Tuning a nanobody against a Mesorhizobium GFA family protein

How do you grip a surface where greasy side chains, charges and exposed backbone sit side by side? That is the problem at this site on a GFA family protein from an unclassified Mesorhizobium. Covering the nonpolar parts can pay, but polar groups that lose their water need new partners. All the structures and binding effects here come from prediction, with no laboratory measurement behind them.

Target sequence: MAHEPIDTLGKATRHNLLVKAECSCGNVRYHRSADLMMVFGGGADPLKLKFDCSRCKPTVKITLLEVHPEHLPKRLMIHKPMKIDGKIHWTTERFRG

Starting nanobody (VHH): QVKLEESGGGSVQTGGSLRLTCAASGRISSDYLLGWFRQAPGKEREFVSGIPVSSGSTGYADSVKGRFTISRDNAKNTVDLQMNSLKPEDTAIYYCAALRSTRGPTIYFDDNYWGQGTQVTVSS

Modelled complex:
């Protein structure tokens, strides 16, 4: 369905994509593109976002996922931003769609 | 590495007060916010209050402003939540959390710690 390259968070948000980041040590995070856009701006390339891990030298794989209930984990947790004192903190919540 | 333990939960009548304490057993860097979250039956966990380690600024959810006060004691490595004018709607499991700040463009995979929770029950 989407034939355009998804090379910005603005485009990823328009397509309601989740951003999955995987660290080489097995840690995984899921983010709504819209939440990332609020933090990094709509022009940022989702595949170039910077993730780091304290346990390993990070090799991070970023995947854009369509929201499809039958193809996503049943108890998917996403990270969403919370701003306090001008700083962004990431908390988790259950993904509802 | 860091363990968080809550205490002070219990049962009170509407209008009562409780003080929750979160004790950290480990070093918490200045990149963290210490805070309280709660989860009522059938609802999602929600932010209640937080205080960044690096500043004295405090944050509160709208539903608790004016009734709850968060404070930190650096010498005791504790964070307290004073809860006044309690309502049945405040009934929940209260969790202490340490959430790492994102500074600039980097997101860290292993940046949050959570306590096991303490029950607060407010009866009418």
């Amino acid at each position: 369905m989407a034939h355009e390259p998804i090379d910005t968070l603005g485009k990823a948000t328009r397509h309601n994509l989740l951003v999955k980041a995987e660290c080489s040590c097995g840690n995984v995070r899921y983010h709504r593109s819209a939440d990332l856009m609020m933090v990094f701006g709509g022009g940022a390339d989702p595949l170039k976002l910077k993730f780091d891990c304290s346990r390993c030298k990070p090799t991070v794989k970023i995947t854009l996922l369509e929201v499809h209930p039958e193809h996503l984990p049943k108890r998917l947790m996403i990270h969403k931003p919370m701003k306090i004192d001008g700083k962004i903190h990431w908390t988790t919540e259950r993904f509802r769609g | 590495q860091v363990k968080l333990e809550e205490s002070g939960g219990g049962s009170v009548q509407t209008g009562g007060s409780l003080r929750l304490t979160c004790a950290a057993s480990g070093r918490i860097s200045s990149d963290y916010l210490l805070g309280w979250f709660r989860q009522a039956p059938g609802k999602e966990r929600e932010f209640v209050s937080g205080i960044p380690v690096s500043s004295g600024s405090t944050g509160y959810a709208d539903s608790v402003k004016g009734r709850f006060t968060i404070s930190r004691d650096n010498a005791k490595n504790t964070v307290d939540l004073q809860m006044n004018s309690l309502k049945p709607e405040d009934t929940a499991i209260y969790y202490c959390a340490a959430l790492r700040s994102t500074r600039g463009p980097t997101i860290y995979f292993d940046d949050n710690y959570w306590g096991q929770g303490t029950q607060v029950t407010v009866s009418s």

Numbering runs straight along each chain, with no antibody scheme. Every mutation is in the binder, and each mutant is built on the running best and compared with it.

S57T changes a CDR2 serine that hydrogen bonds to target D85 and rests against it. The predicted affinity is about level, so the starting design stays. Threonine keeps the packing but loses the hydrogen bond, which suggests that this bond contributes little.

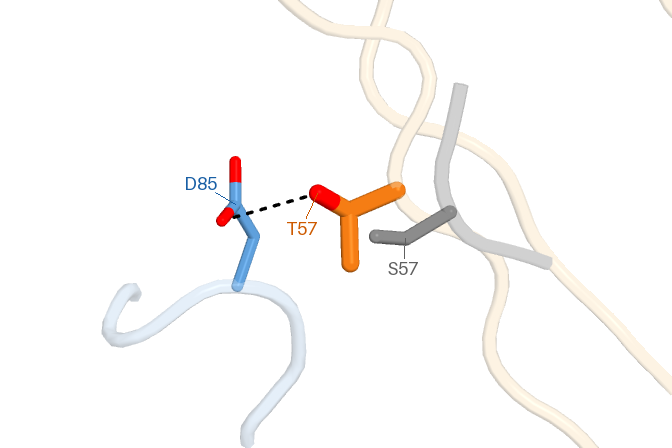
S57T beside target D85, with the old side chain gray, the new one orange and target residues blue. These views use one predicted model apiece and draw its polar contacts as dashes; the text counts only contacts that most of the models share.

S101T is in CDR3, where the serine lies against target K87 and hydrogen bonds to H89. Modeling suggests that the binder retains its affinity, and the mutation is not kept. Threonine packs on H89 without the hydrogen bond, while binder R103 picks up target K87 and binder T106 picks up K50. The loop seems to trade one set of contacts for a comparable one.

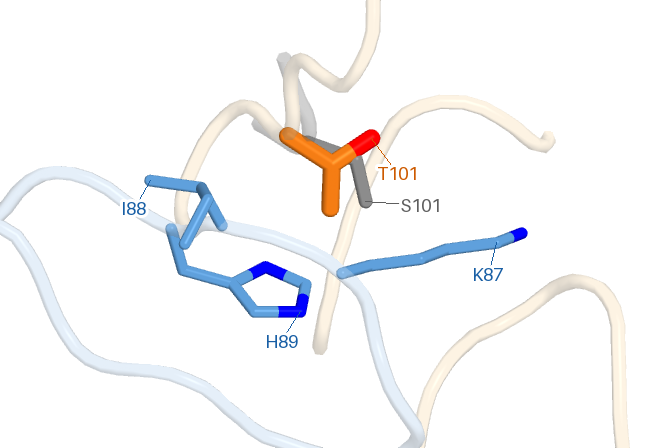
S101T with target K87, I88 and H89.

N112L replaces a CDR3 asparagine that hydrogen bonds to the backbone of target W90. This mutant is predicted to bind more avidly and becomes the running best. Leucine gives up that bond and packs on target T91. Covering this part of the strand with a nonpolar side chain is probably worth more than a hydrogen bond that competes with water.

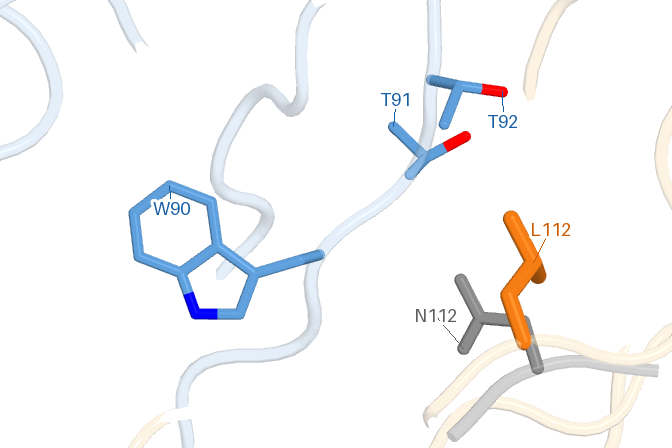
N112L with target W90, T91 and T92.

R100S shortens a CDR3 arginine that only grazes target S54, I88 and H89. My reading of the prediction is that it weakens binding greatly, so the arginine stays. The mutant has no reliable docked arrangement. Such faint contacts don't explain the loss, though the arginine may help shape the loop.

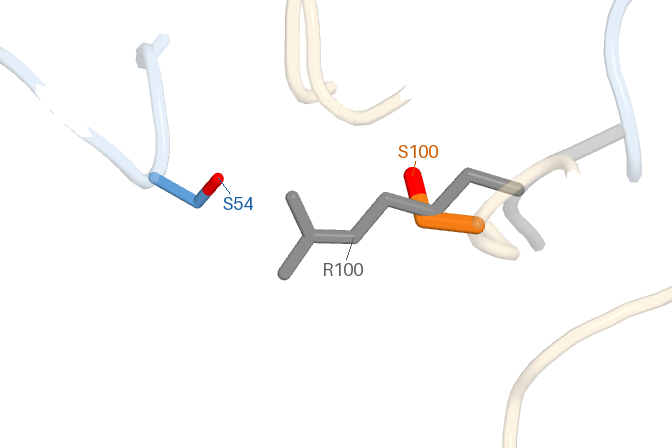
R100S near target S54.

L99F enlarges a CDR3 leucine that packs on target H89 and makes a backbone hydrogen bond with it. Predicted binding deteriorates sharply, and the mutant is dropped. The model cannot place it with confidence. A bigger, rigid ring may not fit where the two chains come this close.

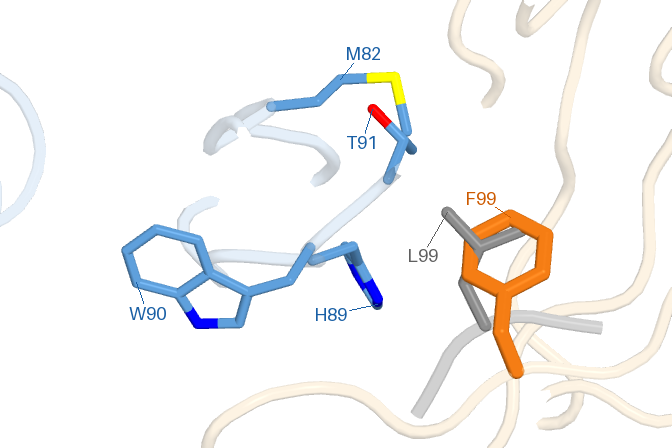
L99F among target M82, H89, W90 and T91.

L112P swaps out the leucine that sits on target T91. The model leaves this binder less able to bind, so leucine stays. Proline merely brushes W90, and elsewhere binder S101 loses target K87 while binder D110 loses part of its hold on S54. Besides giving up the T91 packing, proline probably bends the backbone enough to disturb its neighbors.

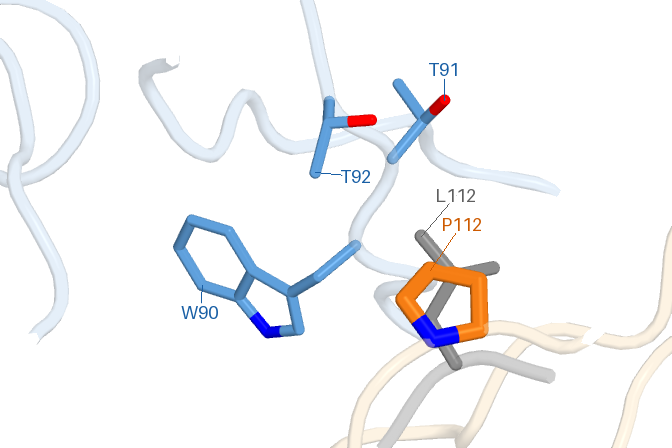
L112P with target W90, T91 and T92.

Y108D changes a CDR3 tyrosine that packs on target D52 and has a backbone hydrogen bond with R29. The result is a large predicted loss of affinity, and it is discarded. No trustworthy complex emerges. The likely trouble is that it removes a broad ring and puts a negative charge beside the already negative D52.

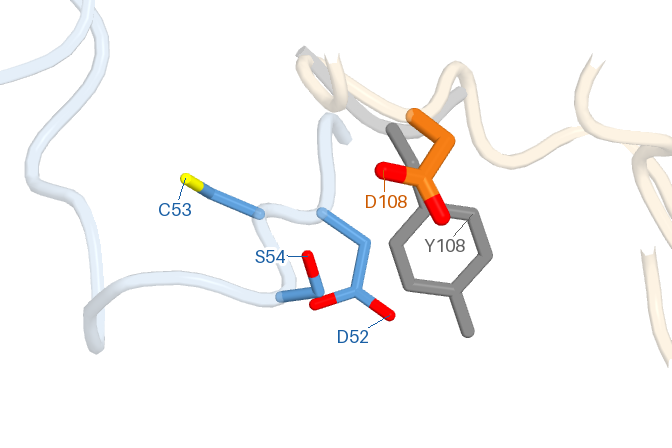
Y108D with target D52, C53 and S54.

T102D alters a CDR3 threonine that pairs backbone to backbone with target I88 and, in the running best, hydrogen bonds to W90. Modeling suggests that the binder loses affinity, so threonine is retained. The mutant's placement is uncertain. I suspect that a carboxylate is costly to desolvate next to I88 and W90, and is a poor stand-in for the hydroxyl.

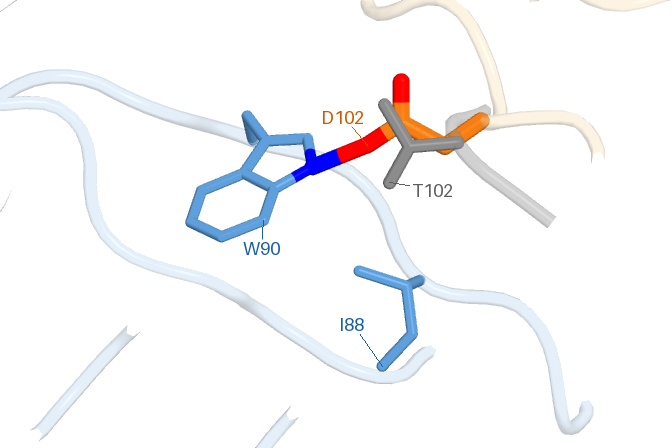
T102D with target I88 and W90.

D110T replaces a CDR3 aspartate that packs on target S54 and hydrogen bonds to both its side chain and its backbone. This mutant is expected to bind less avidly and is set aside. Threonine still bonds to S54, but the backbone bond and the packing are gone. A carboxylate can apparently accept hydrogen bonds here in a way that a lone hydroxyl cannot match.

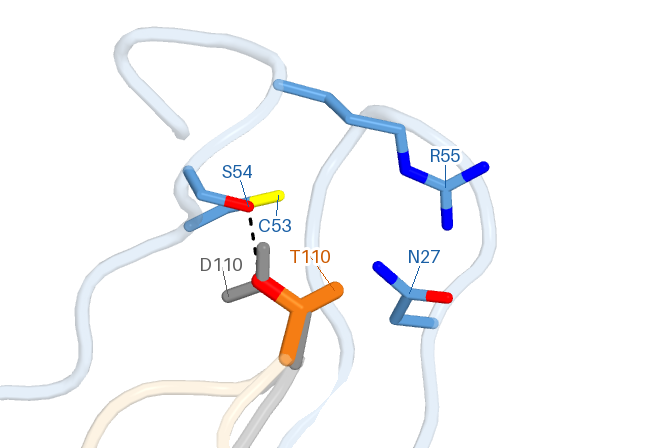
D110T with target N27, C53, S54 and R55.

L112G strips away the side chain that covers target T91. Going by the model, my guess is that binding weakens a great deal, and the running best stands. There is no dependable pose to inspect. Glycine offers nothing to pack with, and it may also loosen the end of CDR3.

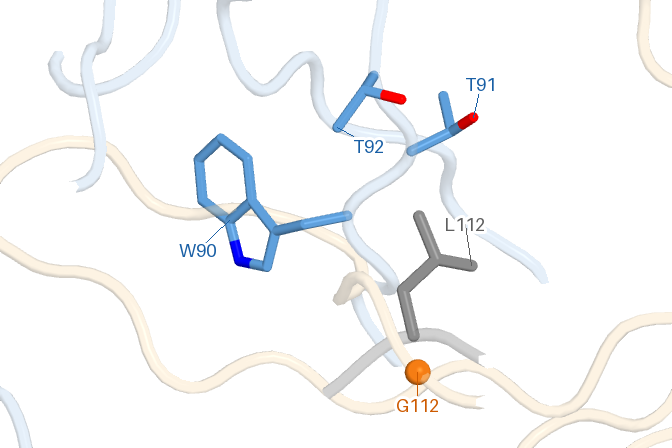
L112G laid onto the earlier design's pose, with target W90, T91 and T92.

S101A removes the hydroxyl from a serine that, in the running best, just leans on target K87. Computed binding improves, making N112L/S101A the running best. Alanine packs on both K87 and H89. The hydroxyl seems dispensable, and a small nonpolar group may settle in more easily than either serine or the bulkier, still polar threonine.

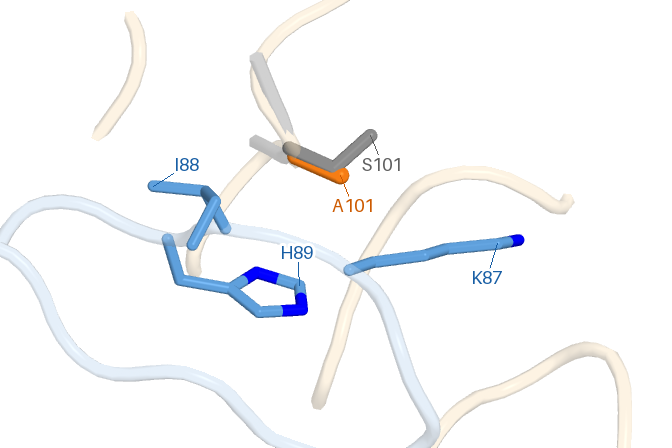
S101A with target K87, I88 and H89.

P105G changes a CDR3 proline that makes only glancing contact with target F40 and K50. The mutant is predicted to be far better able to bind, and P105G joins the running best. Glycine touches the same residues just as lightly, so its contacts don't account for the gain. Possibly the freer backbone lets the loop turn with less strain and seat the residues that follow.

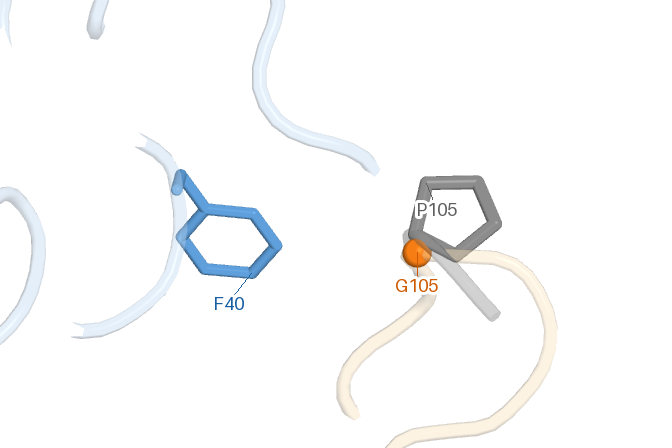
P105G near target F40.

F109I changes a CDR3 phenylalanine nestled among target A21, E22, C23, N27, R29, F51 and V60, with its backbone bonded to that of D52. Predicted affinity comes out about even, so phenylalanine stays. Isoleucine no longer reaches F51 or V60, but it keeps the rest, adding packing on C53 and a backbone hydrogen bond with R29. Binder T106 also comes to rest on target D52. The pocket seems to accept another bulky hydrophobe while the backbone pairing holds.

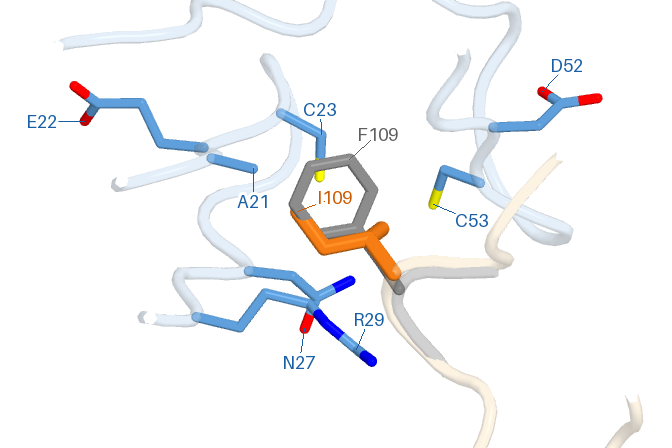
F109I with target A21, E22, C23, N27, R29, D52 and C53.

T102I replaces the threonine that pairs with the backbone of target I88 and hydrogen bonds to W90. Modeling suggests a drop in affinity, and the mutation is left behind. Isoleucine keeps the backbone pairing and packs on I88 and W90, but the bond to W90 is lost. Since aspartate also does worse, this position probably prefers a small, neutral hydrogen bonding group to either charge or extra grease.

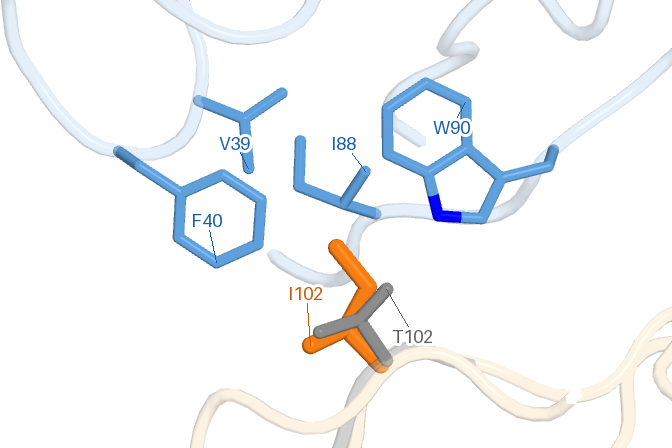
T102I with target V39, F40, I88 and W90.

F109P removes the ring from the pocket around target A21 and F51, at the residue whose backbone pairs with D52. This mutant is expected to bind far less avidly and is rejected. The model finds no convincing way to dock it. Unlike isoleucine, proline has no backbone NH to donate and little reach, so it probably spoils both the pairing and the pocket filling.

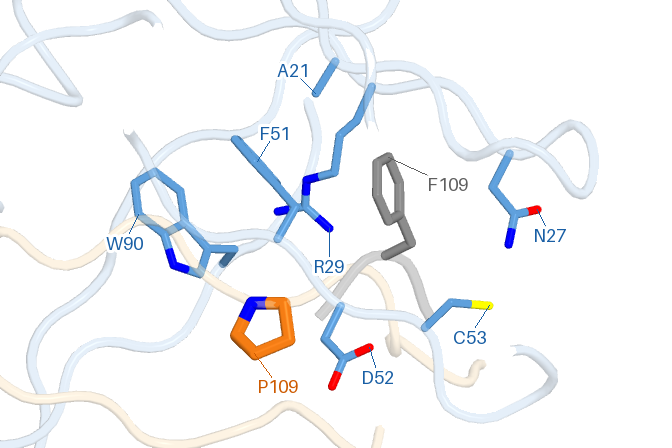
F109P laid onto the earlier design's pose, with target A21, N27, R29, F51, D52, C53 and W90.

L112N puts the original asparagine back in place of the leucine on target T91, now with A101 and G105 present. I read the prediction as much weaker binding, so leucine remains. Asparagine hydrogen bonds to target T92, and binder W114 takes up contact with T91. Neither seems to make up for the leucine, which still matters in the altered loop.

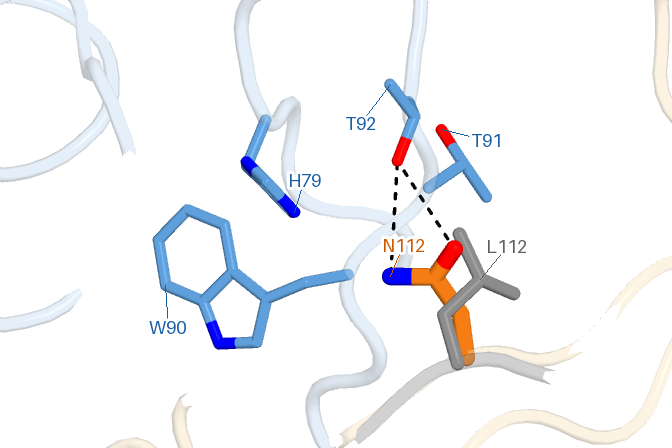
L112N with target H79, W90, T91 and T92.

L112A trims that same leucine on target T91 to a methyl group. Modelled binding deteriorates badly, and the running best is unchanged. Alanine has no consistent contact with the target. Taken with asparagine, proline and glycine, this suggests that the side chain needs both nonpolar character and enough length to reach T91.

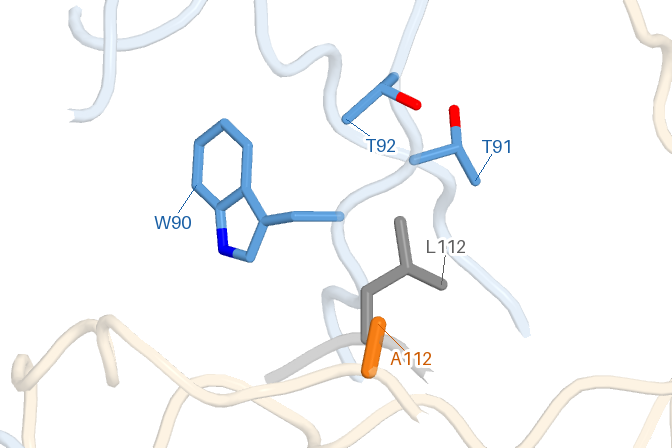
L112A with target W90, T91 and T92.

R100S is now tested with A101 and G105 in place, where the arginine only skims target I88 and H89. The model leaves the binder far less able to bind, so R100 is kept. Serine lightly touches I88, H89 and W90. Elsewhere, binder E44 gains packing on target R94, Y108 on C53 and F109 on V28. The contacts again fail to explain the loss, and a role for arginine in supporting the loop remains my guess.

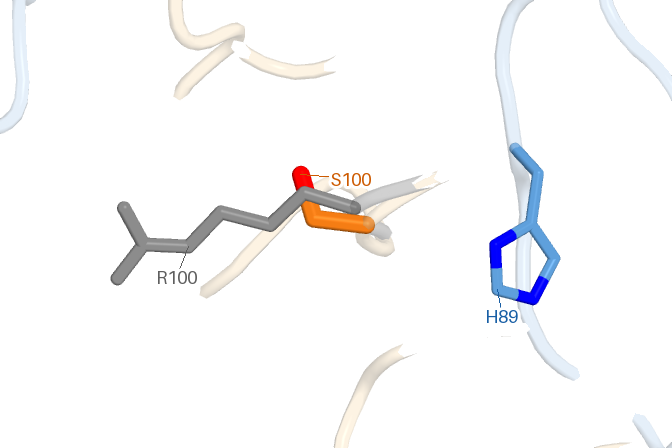
R100S near target H89.

The best design overall is S101A/P105G/N112L. It is predicted to bind far better than the start, and its interface is modelled with confidence.

Final sequence: QVKLEESGGGSVQTGGSLRLTCAASGRISSDYLLGWFRQAPGKEREFVSGIPVSSGSTGYADSVKGRFTISRDNAKNTVDLQMNSLKPEDTAIYYCAALRATRGGTIYFDDLYWGQGTQVTVSS

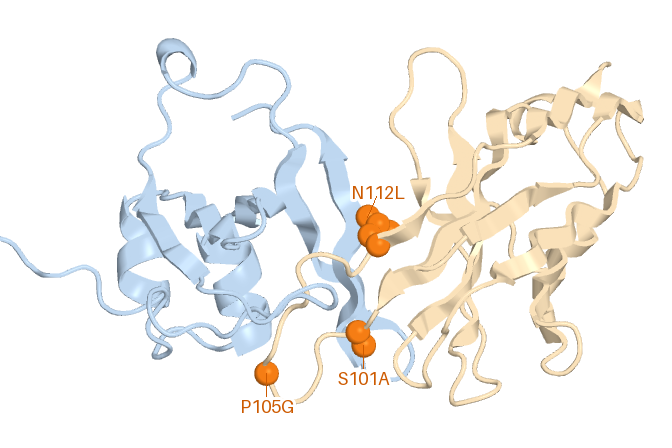
The whole final complex, with the target pale blue, the binder pale orange and the side chains that differ from the start as orange spheres.

So what does this target want? The predictions favor a CDR3 that pairs with exposed target backbone, with binder T102 against I88, I107 against K50 and D52, and F109 against D52. Position 109 needs a bulky hydrophobe for the pocket around target A21, C23 and R29, and phenylalanine or isoleucine serves. Tyrosine at 108 covers target D52, while leucines at 99 and 112 suit H89 and T91. The favored polar groups are a threonine hydroxyl at 102 for target W90 and an aspartate at 110 for S54.

Other contacts are present but were never mutated. Binder I107 packs on target F40, F51 and W90, and binder L33, F37 and F47 cover the strand surface from M82 to T91. Salt bridges join binder D111 to target R29 and binder E44 to target R96.

The predictions also favor alanine at 101, glycine at 105 and arginine at 100, even though the last two hardly touch the target. They argue against aspartate at 102 or 108, isoleucine at 102, threonine at 110, phenylalanine at 99, proline at 105, 109 or 112, and a small or polar residue at 112.